The target is a type II toxin-antitoxin system RelE/ParE family toxin from Collinsella tanakaei.

Target sequence: MRAVFSDAAVEDLESIERYILSYRDEPFLERFEEGLAALVRSIAERPWSRPVYQFPPGAEPTMEYRSANTYNYKVFYRVDEPSDTVIVYRILHVRSDFTRVF

Starting nanobody binder, numbered sequentially along the chain: QVQLQESGGGLVQAGGSLRLSCAVSGITANPYNMYWYRQAPGKQRELVAIIFRFPLEYYADSAKGRFTISRDNTKNTVYLQMDNLKPEDTAVYYCNARRGRDRYWGQGTQVTVSS

This is the structural model for those sequences.
């Protein structure tokens, strides 16, 4: 499958970059970006191999999301079968409150 | 000295196509994420598409299904194929290379779509 980012995922990535650069850890930023790309490639090759994320009862978004981790970040994605595309929807720190950002 | 040089802009009628090029010199483009932005008169610069240093892409809603970003690392060049052009696509188009704190901008190429 092809893999694309949503608008929100691009904004998430830019925020992560700014955060890491604020304490001058460019080597980690490079490793993070490589890890993210490898993860997204893995997802695009086997889109249904990752679990559906289980939101708390009463906090479920209207759509179903699958998730996978790289470093301290969780990648949320959907599979759009009609377009043969994986859509990376959000990239959030694992300590984020996911119920407030969907 | 790092330079990004856009080319391939011009005047085209609605429904037509253009292929923009961003030739990179002074660095190898391979480790960079490459961006296309556009700016119409009186508007903020907006992101159009990204090609990451891997085969991973982003398209703004206005570009989806009509524009295709690509890169040729052997030519150190990034492309934006623009099909089914609309008057709303009229803007100066800029390429941008990003890696860590590195930010390099081209000078822009004008695209004008007449009705």
């Amino acid at each position: 499958m092809r893999a694309v980012f949503s608008d929100a995922a691009v904004e998430d990535l830019e925020s992560i970059e700014r955060y890491i650069l604020s304490y001058r850890d460019e080597p980690f930023l490079e490793r993070f970006e490589e890890g993210l790309a490898a993860l997204v490639r893995s997802i695009a090759e086997r889109p249904w191999s990752r679990p559906v994320y289980q939101f708390p009862p009463g906090a479920e978004p209207t759509m179903e999301y699958r998730s996978a981790n790289t470093y301290n970040y969780k990648v949320f994605y959907r599979v759009d079968e009609p377009s043969d595309t994986v859509i990376v929807y959000r990239i959030l720190h694992v300590r984020s409150d996911f119920t407030r950002v969907f | 000295q790092v330079q990004l040089q856009e080319s391939g802009g011009g005047l085209v009628q609605a429904g037509g196509s253009l292929r923009l090029s961003c030739a990179v010199s002074g660095i190898t483009a391979n480790p960079y994420n490459m961006y296309w932005y556009r700016q119409a008169p009186g508007k903020q610069r907006e992101l159009v598409a990204i090609i990451f240093r891997f085969p991973l892409e982003y398209y703004a809603d206005s570009a989806k299904g009509r524009f295709t970003i690509s890169r040729d690392n052997t030519k150190n060049t990034v492309y934006l194929q623009m099909d089914n052009l609309k008057p709303e696509d009229t803007a100066v188009y800029y390429c941008n290379a990003r890696r860590g704190r590195d930010r390099y901008w081209g000078q822009g190429t004008q695209v004008t779509v007449s009705s």

All structures and binding outcomes here are computed, not measured.

The first variant combines p.Phe52Leu, p.Tyr58Arg and p.Gly100Tyr. In the binder's CDR2 loop, Phe52 rests against target Phe5 and Leu13, while Tyr58 covers target Phe5, Ser6, Asp7 and Val10 and hydrogen-bonds to that aspartate. Gly100, in CDR3, only grazes the target. Under these mutations, predicted binding is far worse. No reliable complex emerges, so the cause is unresolved.

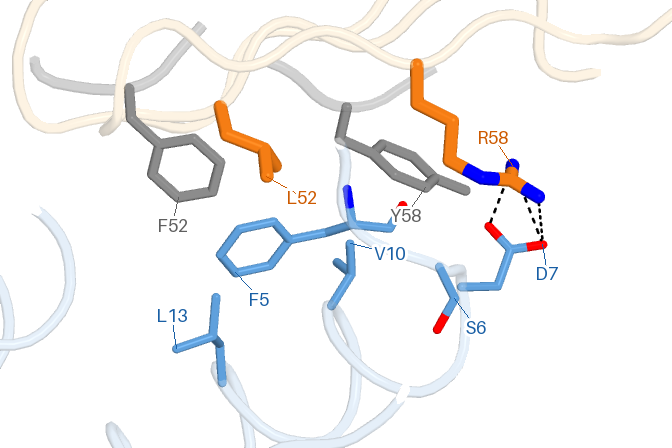
Mutations p.Tyr58Arg and p.Phe52Leu, with old side chains gray, new ones orange, and target Phe5, Asp7, Val10 and Leu13 blue. Dashes in these pictures mark polar contacts in a single prediction; a bond that most other predictions lack is treated as absent in the text.

The starting design next receives p.Phe52Tyr and p.Arg53Lys. Binder Arg53 forms salt bridges with target Glu33 and Glu34 and hydrogen-bonds to the backbone of target Glu30. This pair is a predicted winner for binding and becomes the current lead. Tyr52 keeps the old ring's contacts, while Lys53 lies against target Glu33 and pairs with its charge. These contacts do not explain the gain.

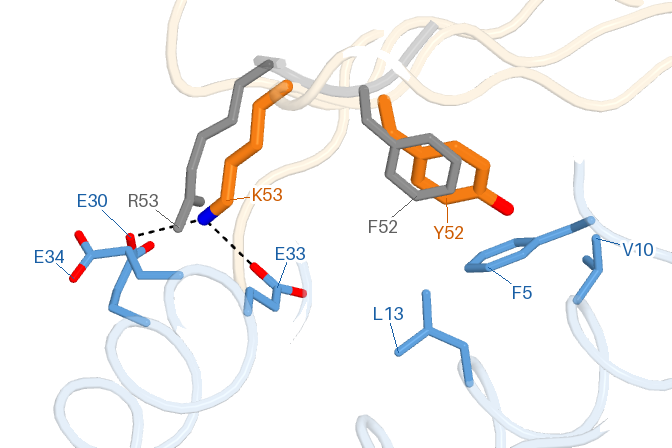
Mutations p.Arg53Lys and p.Phe52Tyr with target Phe5, Leu13, Glu33 and Glu34.

Mutations p.Phe54Glu, p.Tyr58Trp and p.Arg101Gly replace residues touching target Ala37, Asp7 and Leu21, respectively. So altered, the binder is expected to bind far less readily. Trp58 retains the hydrogen bond and Glu54 gains a backbone hydrogen bond with target Arg41, but Gly101 releases target Leu21 and binder Lys53 loses its salt bridge. Those losses may outweigh the new bond.

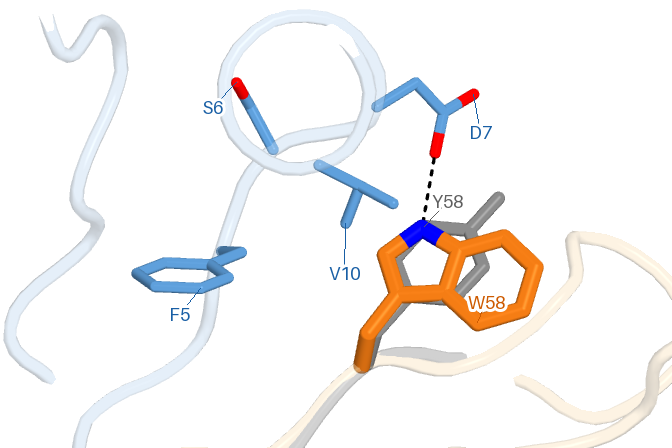
Mutation p.Tyr58Trp with target Phe5, Asp7 and Val10.

Mutations p.Tyr59Trp and p.Gly100Asp alter peripheral positions: Tyr59 skims target Arg2, and Gly100 target Leu21 and Leu29. The binder bearing both is predicted to engage far less tightly than the current lead. Its placement is uncertain, though repulsion between Asp100 and nearby target glutamates is plausible.

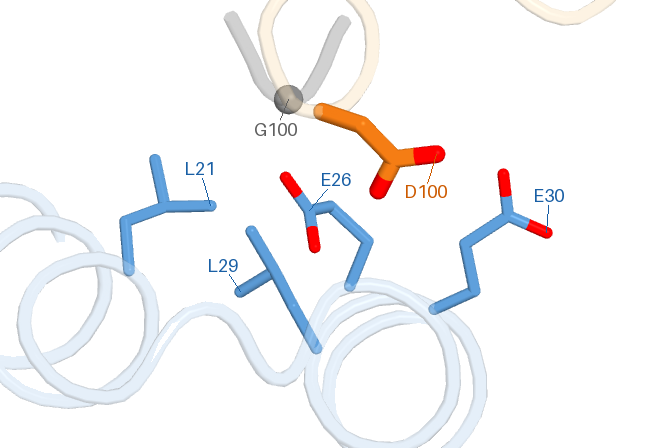
Mutation p.Gly100Asp with target Leu21, Glu26, Leu29 and Glu30.

Another variant joins p.Leu56Phe, where leucine contacts target Ala3, Phe5 and Val40, to p.Tyr58Lys, over target Asp7 and Val10. Once both are in the sequence, predicted affinity is far lower. There is no dependable bound structure; losing the Tyr58 ring may contribute.

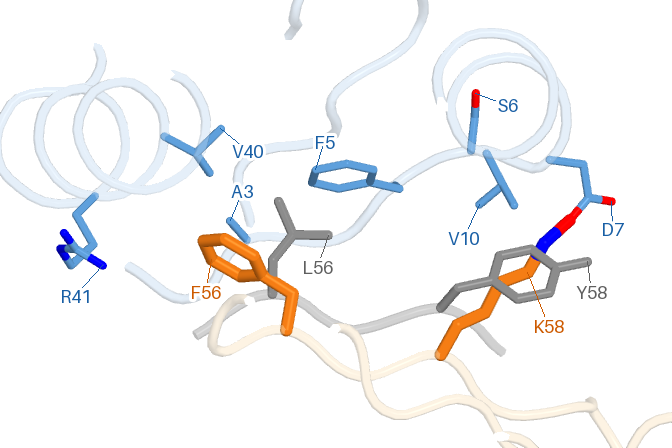
Mutations p.Leu56Phe and p.Tyr58Lys with target Ala3, Phe5, Asp7 and Val40.

The single mutation p.Lys53Phe replaces the lysine paired with target Glu33. Assessed computationally, this variant binds less strongly than the current lead. Phe53 spreads over target Glu33, Glu34 and Ala37, but a ring with no polar group apparently cannot make up for the salt bridge.

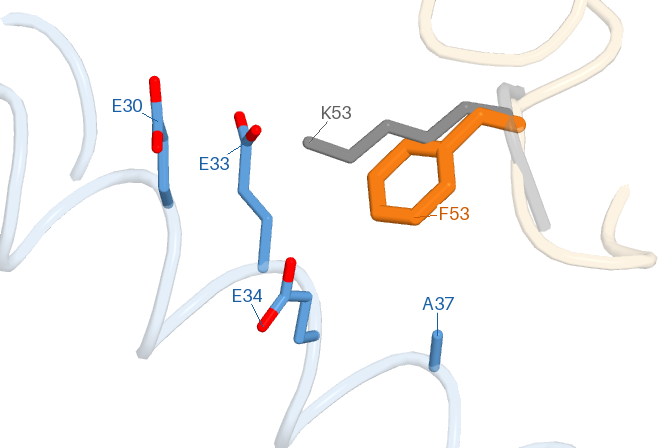
Mutation p.Lys53Phe with target Glu33, Glu34 and Ala37.

Mutation p.Glu57Thr changes a residue that forms a salt bridge with target Arg2 and backbone hydrogen bonds with target Ala3 and Phe5. Under it, predicted binding is essentially unaffected, and the current lead stays. The salt bridge goes, the backbone bonds persist, and binder Pro55 gains contact with target Arg41. Position 57 seems to act mainly through its backbone.

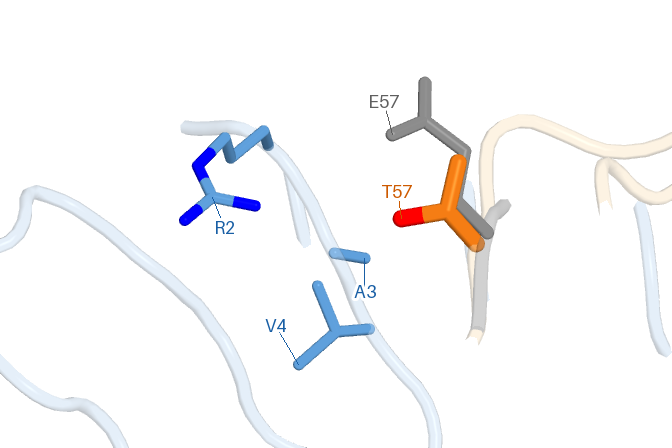
Mutation p.Glu57Thr with target Arg2, Ala3 and Val4.

Mutations p.Tyr52Leu, p.Lys53Asn and p.Phe54Leu change a stretch touching target Phe5, Leu13, Glu33 and Ala37. The trio is a predicted loser for binding, by a wide margin. It cannot be placed reliably, perhaps because two rings and a charge disappear together.

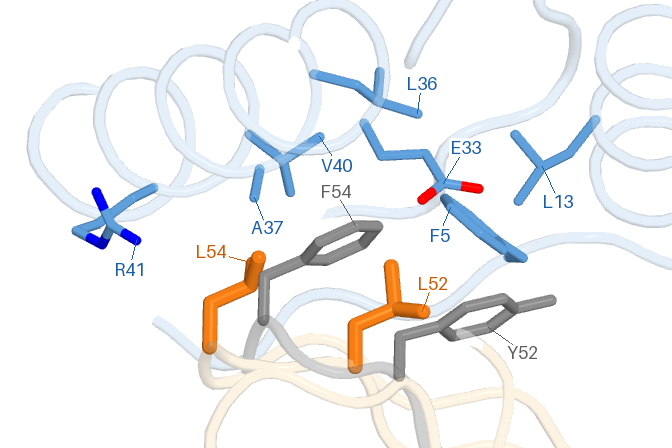
Mutations p.Phe54Leu and p.Tyr52Leu with target Phe5, Leu13 and Ala37.

Mutations p.Tyr52Arg, p.Phe54Ile and p.Tyr58Lys replace rings whose partners include target Leu13, Ala37 and Val10, respectively. The binder is now expected to bind far less readily. No convincing complex results; the new charges may suit these nonpolar partners poorly.

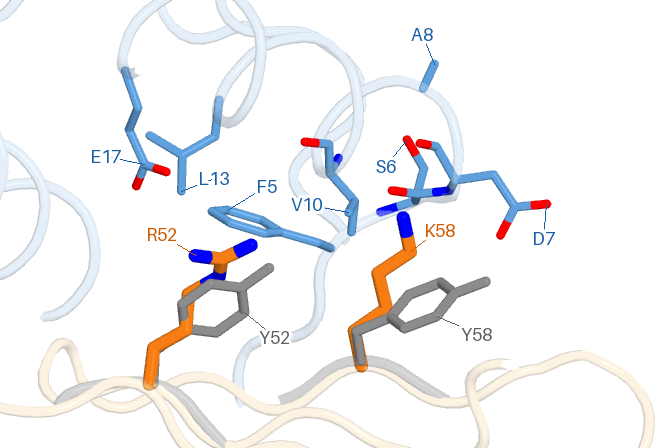
Mutations p.Tyr58Lys and p.Tyr52Arg, overlaid on the earlier pose, with target Phe5, Asp7, Val10 and Leu13.

Mutation p.Tyr58Phe removes the hydroxyl beside target Asp7, while p.Gly100Lys adds a side chain near target Leu21 and Leu29. The binder bearing them is modelled as engaging less tightly than the current lead. Lys100 touches target Glu26 and forms a salt bridge with target Glu30, but binder Leu56 leaves target Val40. Phe58 remains packed without its hydrogen bond, a possible but unisolated cause.

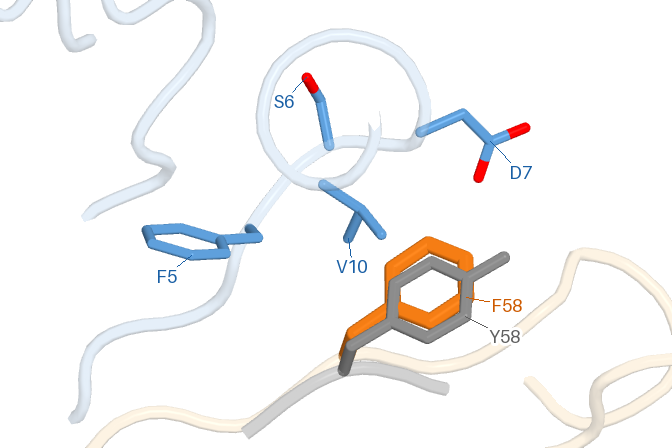
Mutation p.Tyr58Phe with target Phe5, Ser6, Asp7 and Val10.

Mutations p.Glu57Ser and p.Tyr58Arg replace the partners of target Arg2 and Asp7. With both in the sequence, computed affinity is far lower. The new contacts are unknown, but the result again suggests that a positive charge near target Asp7 cannot substitute for tyrosine.

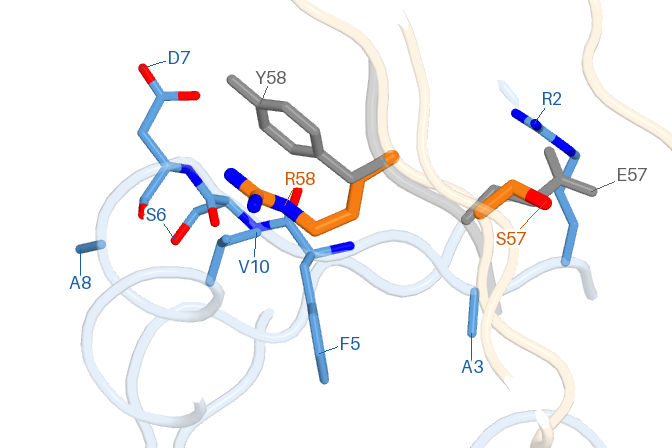
Mutations p.Tyr58Arg and p.Glu57Ser, overlaid on the earlier pose, with target Arg2, Phe5 and Asp7.

Mutations p.Phe54Leu, p.Pro55Val and p.Leu56Phe come together. Phe54 meets target Ala37, Pro55 brushes target Ala3 and Arg41, and Leu56 contacts target Ala3, Phe5 and Val40. In the binding prediction, the variant holds about as strongly as the current lead, which is retained. Leu54 makes no lasting contact, but Phe56 also reaches target Ala37, possibly compensating.

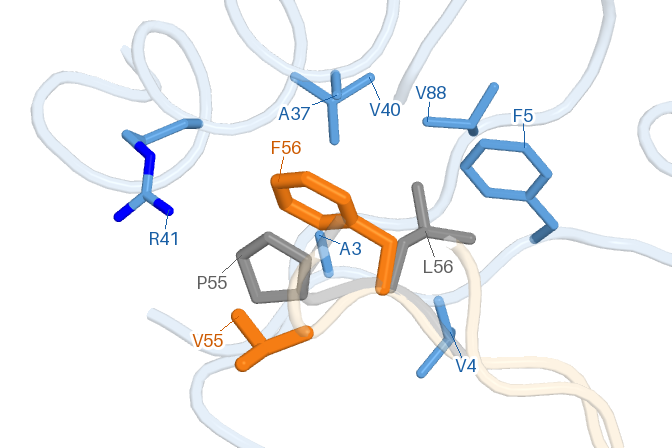
Mutations p.Leu56Phe and p.Pro55Val with target Ala3, Phe5, Ala37 and Val40.

Mutations p.Lys53Ala and p.Phe54Tyr alter the partners of target Glu33 and Ala37. Under this pair, modelled binding is far worse. Tyr54 still meets target Ala37, whereas Ala53 has no consistent partner. The lost salt bridge, a hydroxyl in nonpolar surroundings, or both could be responsible.

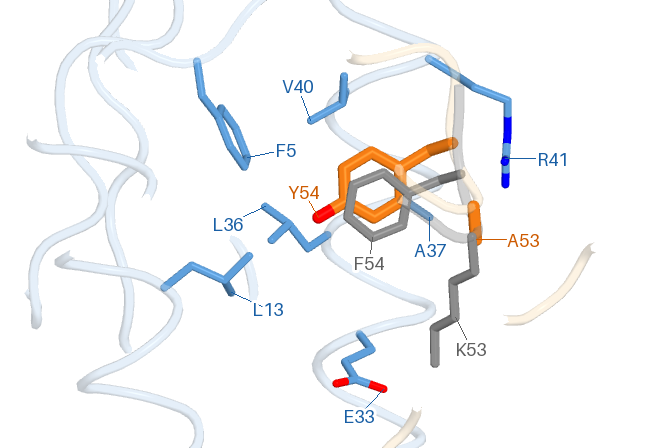
Mutations p.Phe54Tyr and p.Lys53Ala with target Phe5, Glu33 and Ala37.

Mutation p.Leu56Val shortens the side chain against target Ala3, Phe5 and Val40. It is a predicted winner by a wide margin and becomes the current lead. Val56 keeps those contacts and adds target Val4, while binder Phe54 gains target Phe5 and Leu36. Compact, strand-favoring valine probably lets this segment settle closer to the target's strand.

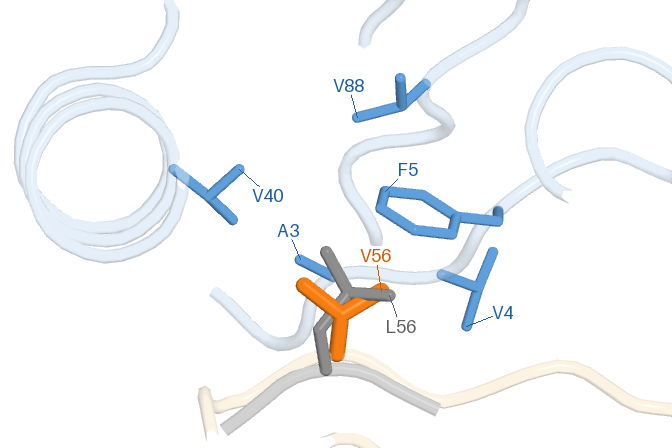
Mutation p.Leu56Val with target Ala3, Val4, Phe5 and Val40.

Mutations p.Tyr35Phe, p.Tyr58Asp and p.Arg99Trp affect, respectively, a glancing contact with target Glu14, the ring over target Asp7 and a salt bridge to target Glu30. So changed, the binder is expected to bind far less readily. No trustworthy complex is available, but adding an acid and removing a base likely disfavors this acidic surface.

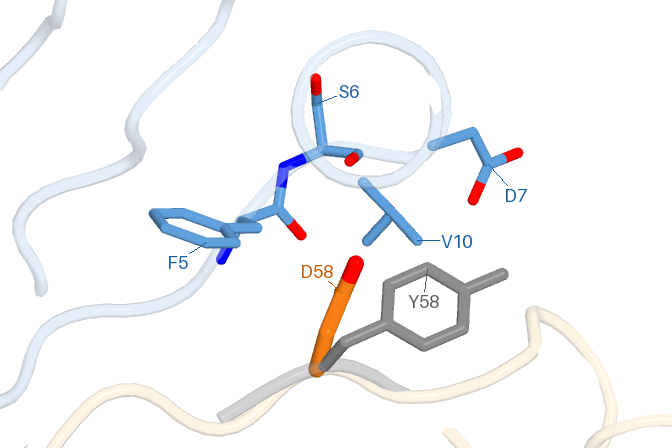
Mutation p.Tyr58Asp, overlaid on the earlier pose, with target Asp7 and Val10.

Mutation p.Phe54Asn replaces the ring now lying against target Phe5, Leu36 and Ala37. The binder bearing it is predicted to engage far less tightly than the current lead. Asn54 retains only target Ala37, suggesting that a small polar side chain covers this hydrophobic patch poorly.

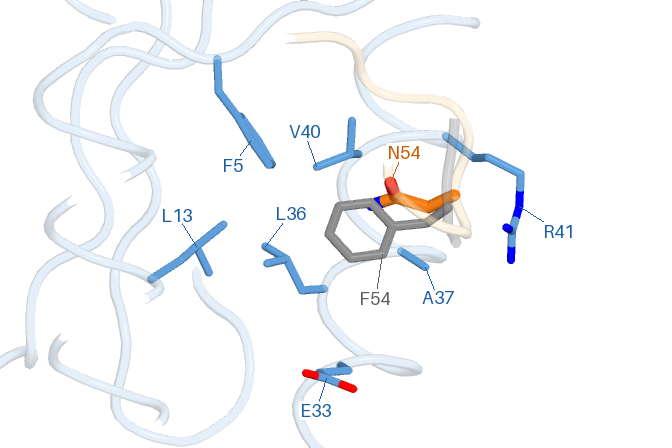
Mutation p.Phe54Asn with target Phe5, Leu36 and Ala37.

Mutations p.Lys53Trp, p.Pro55Gly and p.Glu57Thr replace the salt-bridge partners of target Glu33 and Arg2, and a proline grazing target Ala3. Once they are in the sequence, predicted affinity is higher, making this the current lead. Trp53 covers target Glu33, Glu34 and Ala37 and hydrogen-bonds to the first. Gly55 stays peripheral, Thr57 keeps its backbone bonds, and binder Phe54 loses target Leu36. Tryptophan's ring NH may supply what Phe53 lacked, although no variant isolates its contribution.

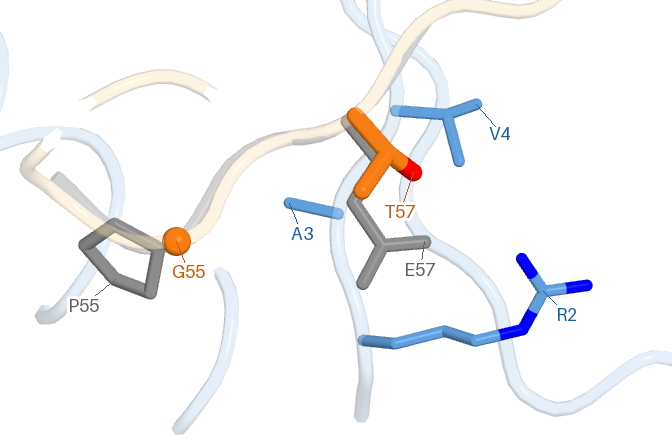
Mutations p.Glu57Thr and p.Pro55Gly with target Arg2, Ala3 and Val4.

Mutations p.Asn33Arg, p.Val56Met and p.Thr57Ile change a CDR1 residue skimming target Glu17 and two residues along target Ala3 to Phe5. Assessed computationally, the variant binds far less strongly than the current lead. Yet Arg33 forms a salt bridge with target Glu17, Met56 adds target Val88, and Ile57 preserves the backbone bonds. The contacts leave this loss unexplained.

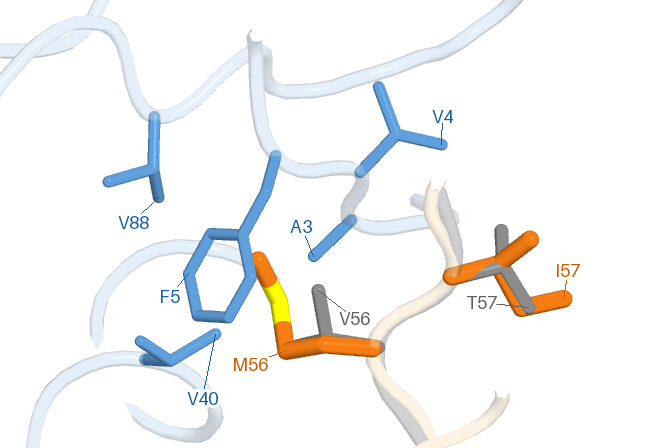
Mutations p.Val56Met and p.Thr57Ile with target Ala3, Phe5, Val40 and Val88.

Mutations p.Tyr52Phe, p.Trp53Lys and p.Val56Ile alter residues whose partners include target Leu13, Glu33 and Ala3, respectively. Under them, predicted binding is worse. Phe52 keeps its contacts, and Lys53 trades packing for salt bridges with target Glu30 and Glu33. Ile56 loses target Ala3, and binder Phe54 shifts from target Phe5 to Glu34. Reduced nonpolar contact may account for the decline.

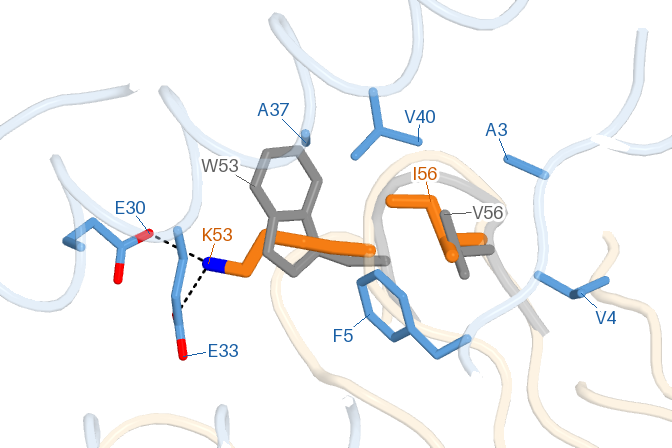
Mutations p.Val56Ile and p.Trp53Lys with target Ala3, Phe5, Glu30 and Glu33.

The best design overall carries p.Phe52Tyr, p.Arg53Trp, p.Pro55Gly, p.Leu56Val and p.Glu57Thr. Its interface is confidently modelled, and its predicted binding is far better than the starting design's.

Final sequence: QVQLQESGGGLVQAGGSLRLSCAVSGITANPYNMYWYRQAPGKQRELVAIIYWFGVTYYADSAKGRFTISRDNTKNTVYLQMDNLKPEDTAVYYCNARRGRDRYWGQGTQVTVSS

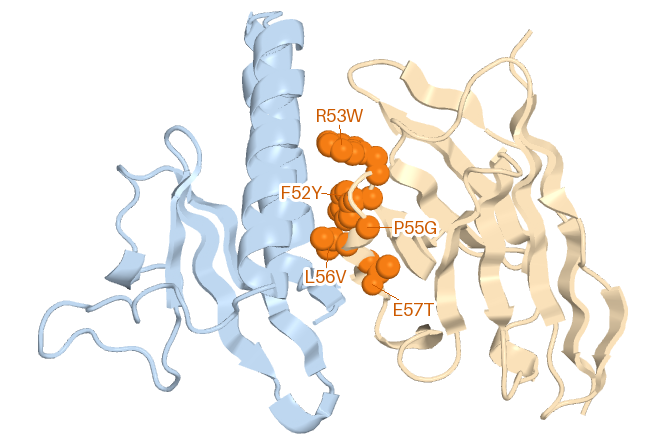
The final complex, with the target pale blue, the binder pale orange and side chains that differ from the start as orange spheres.

The predictions favor an interface carried by the binder's CDR2, which spans the target's Ala3 to Phe5 strand and neighboring helices. Valine at binder position 56 gives the clearest single gain, and position 57 supplies backbone pairing with either glutamate or threonine. Position 52 favors an aromatic ring against target Phe5 and Leu13, position 54 a phenylalanine against target Phe5 and Ala37, and position 58 a tyrosine that covers target Val10 and bonds to target Asp7. At 53, the favored side chains, tryptophan and lysine, both lie against target Glu33 and make a polar bond to it. In CDR3, retained Arg99 and Arg101 complement target Glu30 and Glu26, though neither is tested alone.

The predictions disfavor asparagine at binder position 54 and phenylalanine at 53. On the evidence of combined mutations, they also disfavor removing the ring at 52 or placing either charge at 58. Extra salt bridges to this acidic target do not ensure better predicted binding, and the favored designs preserve close CDR2 packing together with its hydrogen bonds.